# Mutations in a minibinder against a Cetobacterium RelE/ParE toxin

The target is a RelE/ParE family toxin, or possibly one domain of it, from a type II toxin-antitoxin system of Cetobacterium. The binding site is mostly strand. It combines basic residues (including Lys44, Arg54, Arg56 and Arg61) with nonpolar ones (Leu52, Ile63, Leu77 and Leu78), and extends to the Leu46–Tyr49 loop and the C-terminal segment.

Target sequence: MKKELEFAYSKKSDKFFTKNENIREIFVENIISIERGNCNIDVKLLKGYKDLFRMRIRDYRIIYKVVDGELIIIEVLLAGNRGDIYKKI

Starting sequence of the 94-residue binder: EIYFLQFGGMLIDIIPFEDTNGIPFTYIEFENAKTEEDIEKAVEIIKEAVKKAKIVNVDIQDEEIREEVAKRLKEEGYPAEVKDGEIVLINENQ

A model of the two together, with the target as the first chain:
Amino acid sequence: MKKELEFAYSKKSDKFFTKNENIREIFVENIISIERGNCNIDVKLLKGYKDLFRMRIRDYRIIYKVVDGELIIIEVLLAGNRGDIYKKI
Amino acid sequence: EIYFLQFGGMLIDIIPFEDTNGIPFTYIEFENAKTEEDIEKAVEIIKEAVKKAKIVNVDIQDEEIREEVAKRLKEEGYPAEVKDGEIVLINENQ
Repeated sequence: MKKELEFAYSKKSDKFFTKNENIREIFVENIISIERGNCNIDVKLLKGYKDLFRMRIRDYRIIYKVVDGELIIIEVLLAGNRGDIYKKI
Repeated sequence: EIYFLQFGGMLIDIIPFEDTNGIPFTYIEFENAKTEEDIEKAVEIIKEAVKKAKIVNVDIQDEEIREEVAKRLKEEGYPAEVKDGEIVLINENQ
């Protein structure tokens, strides 16, 4: 890792992670792992916008942006999961 | 807010959000799409998302289904483009 790595959480993602601290810990560890070159993390670059990513952790989804300046900032935009219940349509 | 929907055997995750500049974005995942009815439903869902978001990004597990959905969206005049295995729609009118 050539630059310092920092996390910034939107109000919505902060609320989610306050209630789901174990998922936040996994998310942070996964980001660090990706920055160290590990490729076994379920992360996808979302096309149509620059540096926007989705990470999947089981039934959880985290949407984040990578801002690469004097330091690398992980801007978490949304995190969520409604459990295993799908609304039938 | 993330929406988890099911149509028959097809699982649908709809993730609307705004970036830090307030640009509305929707990411949609379709899993287990198999049938003609699944394709029709996916097209319907994507069209509804385009009404609410500037950028819609769609991940469809099955490549053949993905290409057919993209084809139908183009036939209906939607600006669908397949980039690296994803359907991207940028609505210039938002």

All structures and mutational effects described here are computed by structure prediction, not measured. Each mutant is made from, and compared with, the best design so far.

## Ile55→Pro

Proline at position 55, in binder strand 4, is predicted to weaken binding. The original isoleucine rests against target Gly48, whereas the mutant cannot be placed reliably on the target. Proline lacks an amide hydrogen and restricts the backbone, so it may distort the strand.

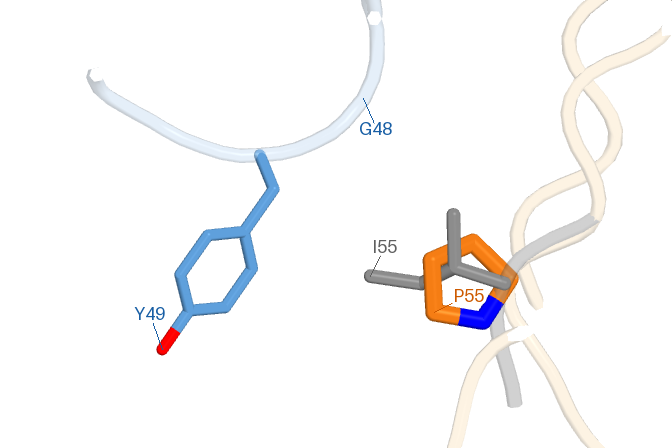
Ile55→Pro, overlaid on the earlier design's pose near target Gly48 and Tyr49, with the old side chain gray, the new one orange and target residues blue. Each close-up shows one of several predicted models, with close polar atoms joined by dashes; some don't hold up in repeat predictions, and the text doesn't count them.

## Ile2→Gln

Computed binding is about the same with glutamine in the binder's N-terminal loop. Ile2 lies against target Leu78 and Gly80, while the polar Gln2 only grazes that region. New salt bridges from binder Asp13 and Glu31 to target Arg82 may offset the lost packing.

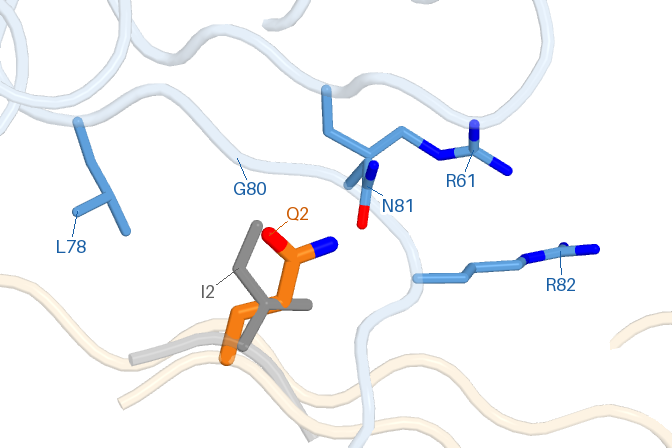
Ile2→Gln with target Arg61, Leu78, Gly80, Asn81 and Arg82.

## Ile55→Leu

This strand 4 mutation leaves predicted affinity essentially unchanged. Leucine covers target Gly48 as isoleucine does, suggesting that either branching pattern suits the position.

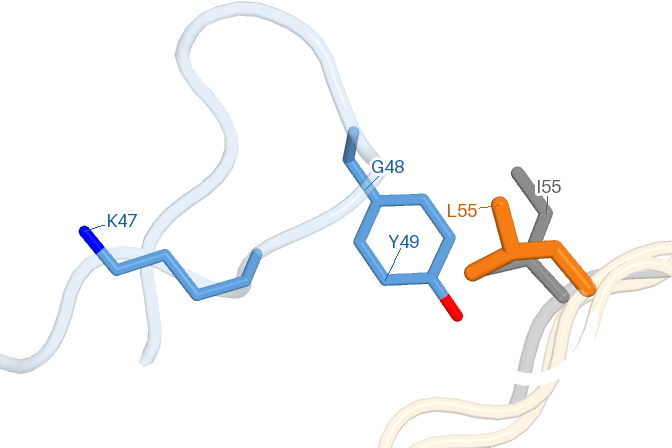
Ile55→Leu with target Lys47, Gly48 and Tyr49.

## Thr20→His

Histidine at binder loop position 20 has little effect on computed binding. Threonine only brushes target Lys65, Glu75 and Leu77, and histidine makes no persistent contact, so little appears to be at stake here.

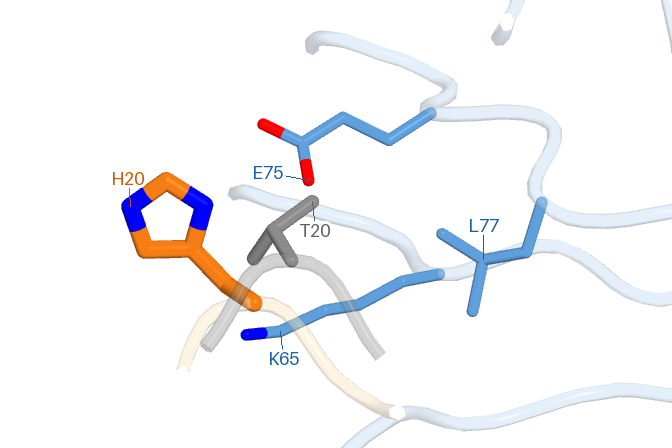
Thr20→His with target Lys65, Glu75 and Leu77.

## Tyr3→Met

Predicted affinity holds steady when methionine replaces Tyr3 in binder strand 1. Neither side chain engages the target consistently in this design.

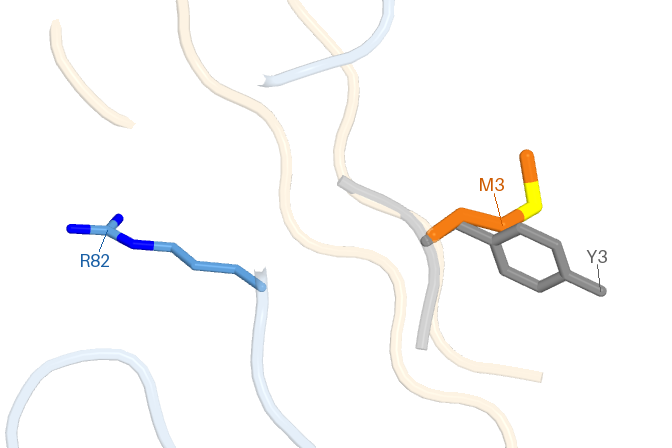
Tyr3→Met with target Arg82.

## Val88→Leu

Lengthening this residue in binder strand 6 makes no clear difference to predicted binding. Valine contacts target Lys47 and leucine contacts Gly48 instead, apparently an even trade along the same loop.

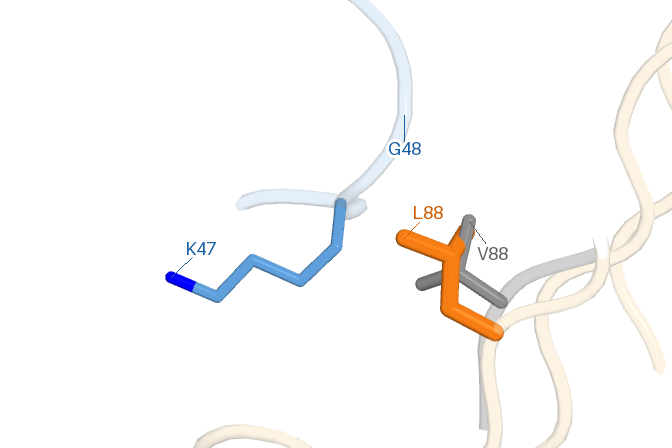
Val88→Leu with target Lys47 and Gly48.

## Ile23→Met

With methionine at position 23 of binder strand 3, the complex is predicted to be about as stable as before. The longer side chain settles against target Tyr49, which isoleucine scarcely reaches, but the added contact brings no evident benefit.

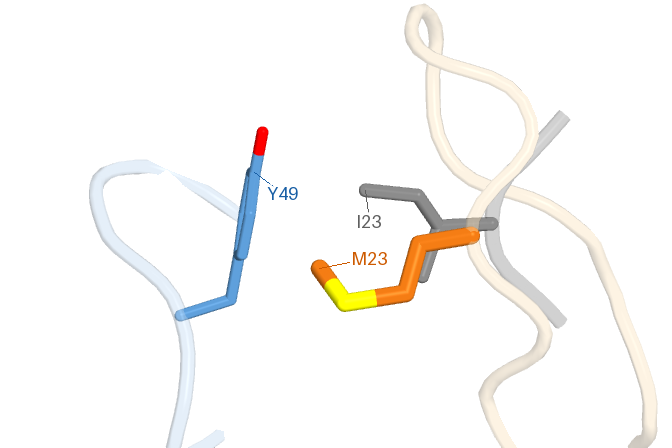
Ile23→Met with target Tyr49.

## Glu86→Lys

This charge reversal in binder strand 6 is predicted to destabilize the complex. Glu86 forms a salt bridge with target Lys44, lies against Lys47 and hydrogen-bonds to its backbone. The mutant has no dependable binding pose, plausibly because the new lysine is repelled by both target lysines.

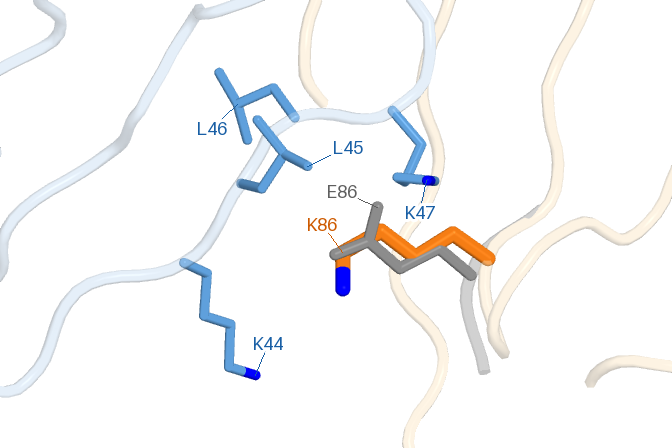
Glu86→Lys with target Lys44, Leu45, Leu46 and Lys47.

## Phe4→Tyr

Adding a hydroxyl to this ring in binder strand 1 is predicted to strengthen binding greatly. Like phenylalanine, tyrosine contacts target Arg82 and Tyr86 and pairs its backbone with Lys87. It gives up contact with Asn81 but gains a backbone hydrogen bond to Ile85. Binder Ile2 also gains contacts with target Arg61, Asn81 and Arg82, although binder Leu11 and Asp13 lose theirs with Tyr86.

No hydrogen bond is evident for the hydroxyl itself, so the gain may come from better seating of the binder's N-terminus and more extensive strand pairing. The mutation is carried forward.

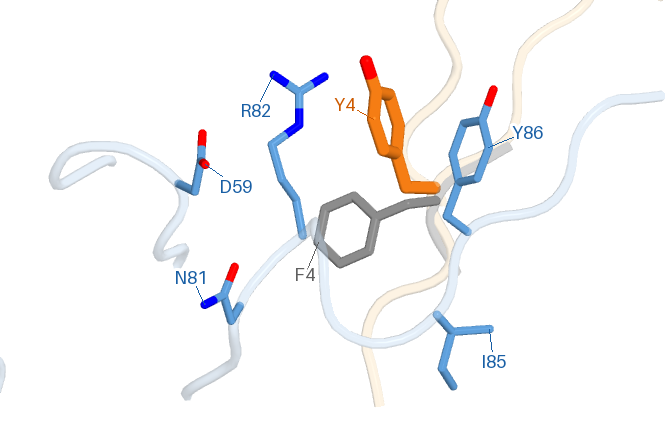
Phe4→Tyr with target Asp59, Asn81, Arg82, Ile85 and Tyr86.

## Phe25→Met

Computed binding goes down sharply with methionine in place of this strand 3 ring. Both residues contact target Tyr49 and Leu52, but a flexible chain may fill the space less well than a flat ring. Farther away, binder Tyr4 loses its backbone bond to target Ile85 and binder Ile2 leaves Leu78, hinting at a wider shift.

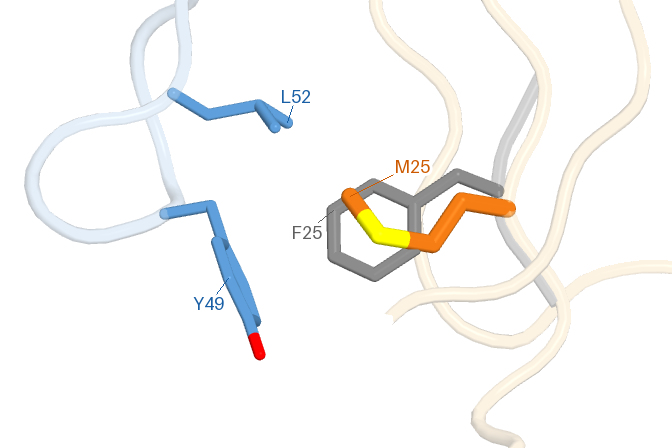
Phe25→Met with target Tyr49 and Leu52.

## Ile2→Ser

Predicted affinity is much lower with serine at binder position 2. Isoleucine now spans target Arg61, Leu78, Gly80, Asn81 and Arg82, whereas serine merely skims Ile85. Binder Ile15 and Phe17 also lose contact with target Leu78. Glutamine was tolerated before Tyr4 was introduced, so the penalty may reflect serine's small size, a greater reliance on Ile2 in this design, or both.

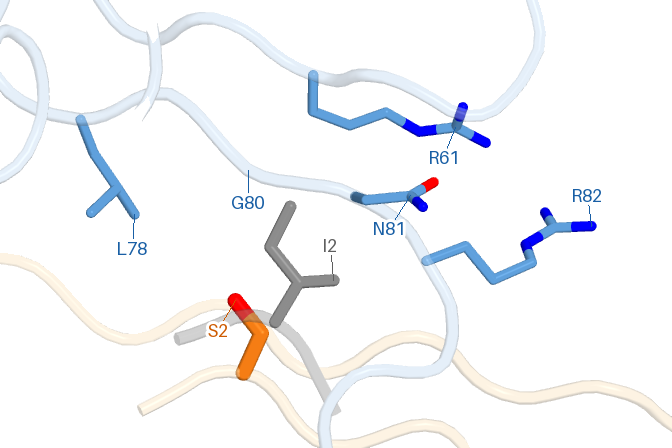
Ile2→Ser with target Arg61, Leu78, Gly80, Asn81 and Arg82.

## Glu86→Asp

Shortening this acidic side chain in binder strand 6 is predicted to stabilize the complex. Aspartate loses the hydrogen bond to the backbone of target Lys47, but forms salt bridges with both Lys44 and Lys47, where glutamate bridges only to Lys44. Binder Tyr27 and Asp59 gain packing against target Lys44, and binder Asn57 against Lys47, although Tyr27 loses its hydrogen bond to Arg54.

Together with the lysine mutant, this suggests that the position needs negative charge, best held on a short side chain. Asp86 joins Tyr4 in the best design so far.

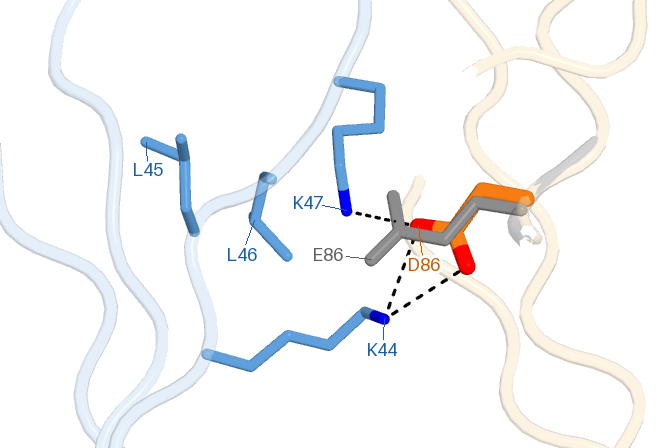
Glu86→Asp with target Lys44, Leu45, Leu46 and Lys47.

## Ile2→Phe

An aromatic ring at binder position 2 is predicted to weaken binding considerably. Phenylalanine keeps contact with target Arg61, Leu78 and Gly80 and adds Ala79, but loses Asn81 and Arg82. Binder Glu1 and Tyr3 come away from target Ile85, and Tyr4 loses its backbone bond there. The ring probably displaces the N-terminus, so hydrophobicity alone does not seem sufficient.

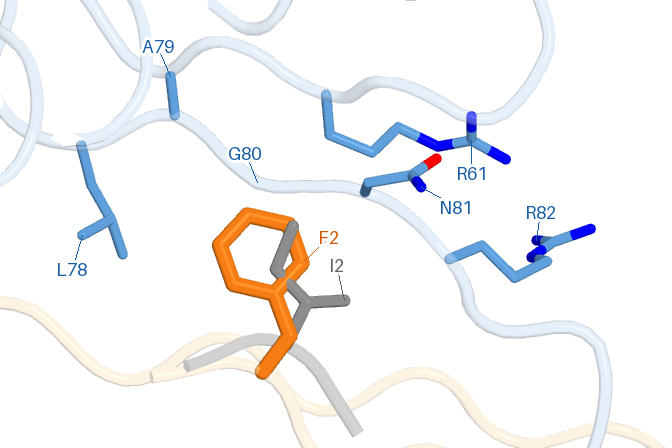
Ile2→Phe with target Arg61, Leu78, Ala79, Gly80, Asn81 and Arg82.

## Glu1→Gly

Removing the binder's first side chain leaves computed binding roughly where it was. Glutamate leans on target Ile85, while glycine has only marginal contact with Leu78 and Ile85. This terminal packing appears dispensable, though a restored hydrogen bond from binder Tyr27 to target Arg54 could compensate.

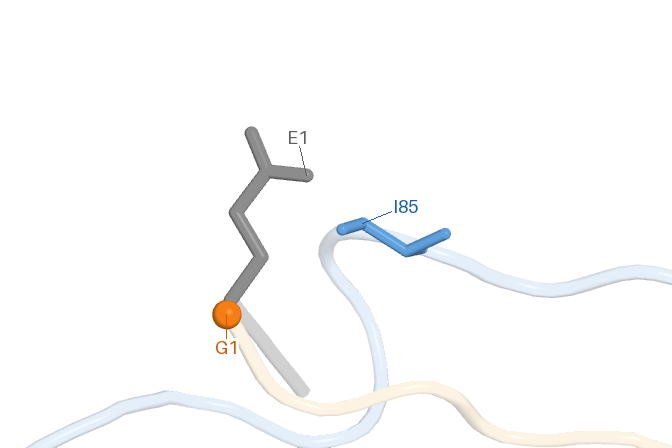
Glu1→Gly with target Ile85.

## Pro16→Glu

Predicted affinity is lower with glutamate at position 16 of binder strand 2. Both residues make only glancing contact with target Leu78, so local contacts do not explain the result. Binder Glu1, Tyr3 and Tyr4 lose their interactions with target Ile85, raising the possibility that proline helps position the neighboring strand.

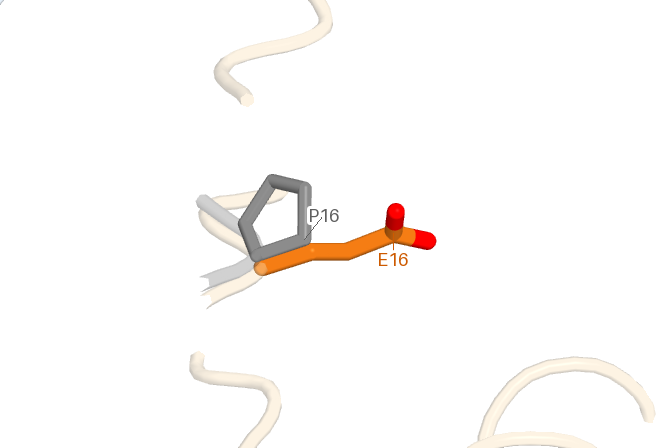
Pro16→Glu, with no target residue close enough to be drawn.

## Leu5→Phe

Computed binding goes down when this residue in binder strand 1 is enlarged. Leucine contacts target Ile89, and phenylalanine reaches Lys87 as well. Binder Glu29 also gains a salt bridge to target Arg61. These added contacts leave the decline unexplained.

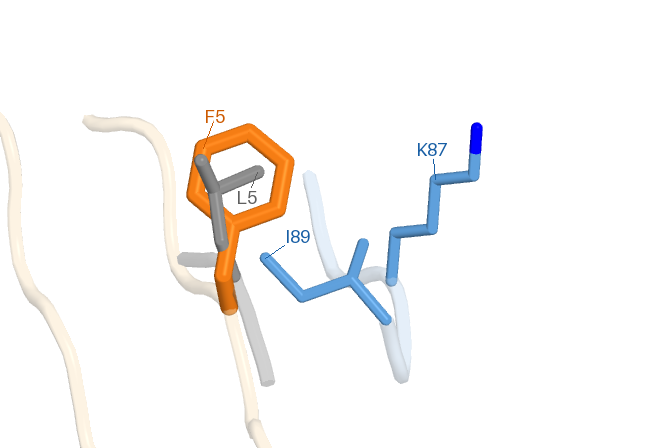
Leu5→Phe with target Lys87 and Ile89.

## Phe17→Met

Methionine at position 17 of binder strand 2 is predicted to destabilize the complex markedly. Phenylalanine covers the nonpolar patch of target Leu52, Ile63, Leu77 and Leu78, whereas methionine retains only Ile63. Binder Ile2 also loses target Arg61 and Leu78. The broad ring seems to anchor this region in a way the slimmer chain cannot.

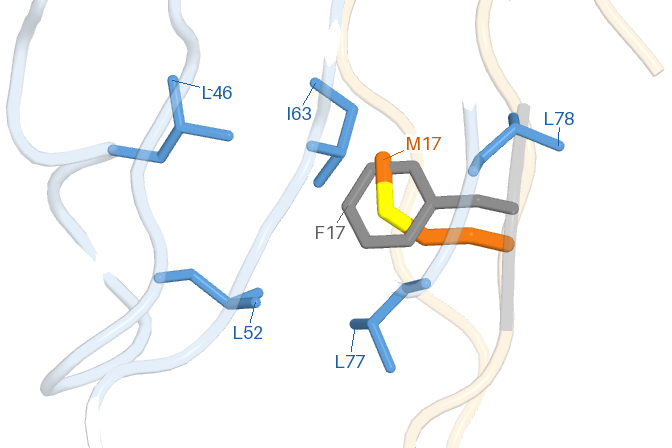
Phe17→Met with target Leu46, Leu52, Ile63, Leu77 and Leu78.

## The final design

The best design overall carries Phe4→Tyr and Glu86→Asp. Its interface is modelled with confidence, and its predicted affinity is much higher than that of the starting design.

Final sequence: EIYYLQFGGMLIDIIPFEDTNGIPFTYIEFENAKTEEDIEKAVEIIKEAVKKAKIVNVDIQDEEIREEVAKRLKEEGYPAEVKDGDIVLINENQ

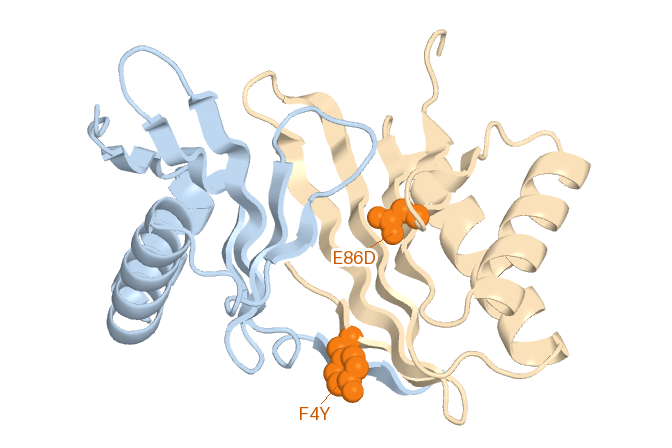
The final complex, with the target pale blue, the binder pale orange and the side chains that differ from the start shown as orange spheres.

## What the predictions favor for this target

The predictions favor a binder that combines strand pairing, aromatic packing and acidic side chains. Binder Tyr4 and Gln6 pair through their backbones with target Ile85, Lys87 and Ile89, and tyrosine is strongly preferred to phenylalanine at position 4. Alongside Tyr4, isoleucine suits position 2 far better than serine or phenylalanine. Binder Phe17 covers the patch around target Ile63, and Phe25 meets target Tyr49 and Leu52; methionine is a poor substitute for either ring.

Binder position 86 favors an acid, preferably aspartate, facing target Lys44 and Lys47. Binder Asp13, Glu29, Glu31 and Asp59 also form salt bridges with the basic surface, though their individual contributions are untested.

Binder positions 1, 3, 20, 23 and 88 tolerate the substitutions tried, as position 55 tolerates leucine. The predictions also argue against lysine at 86, proline at 55, glutamate at 16 and phenylalanine at 5. Added contacts alone do not reliably raise predicted affinity.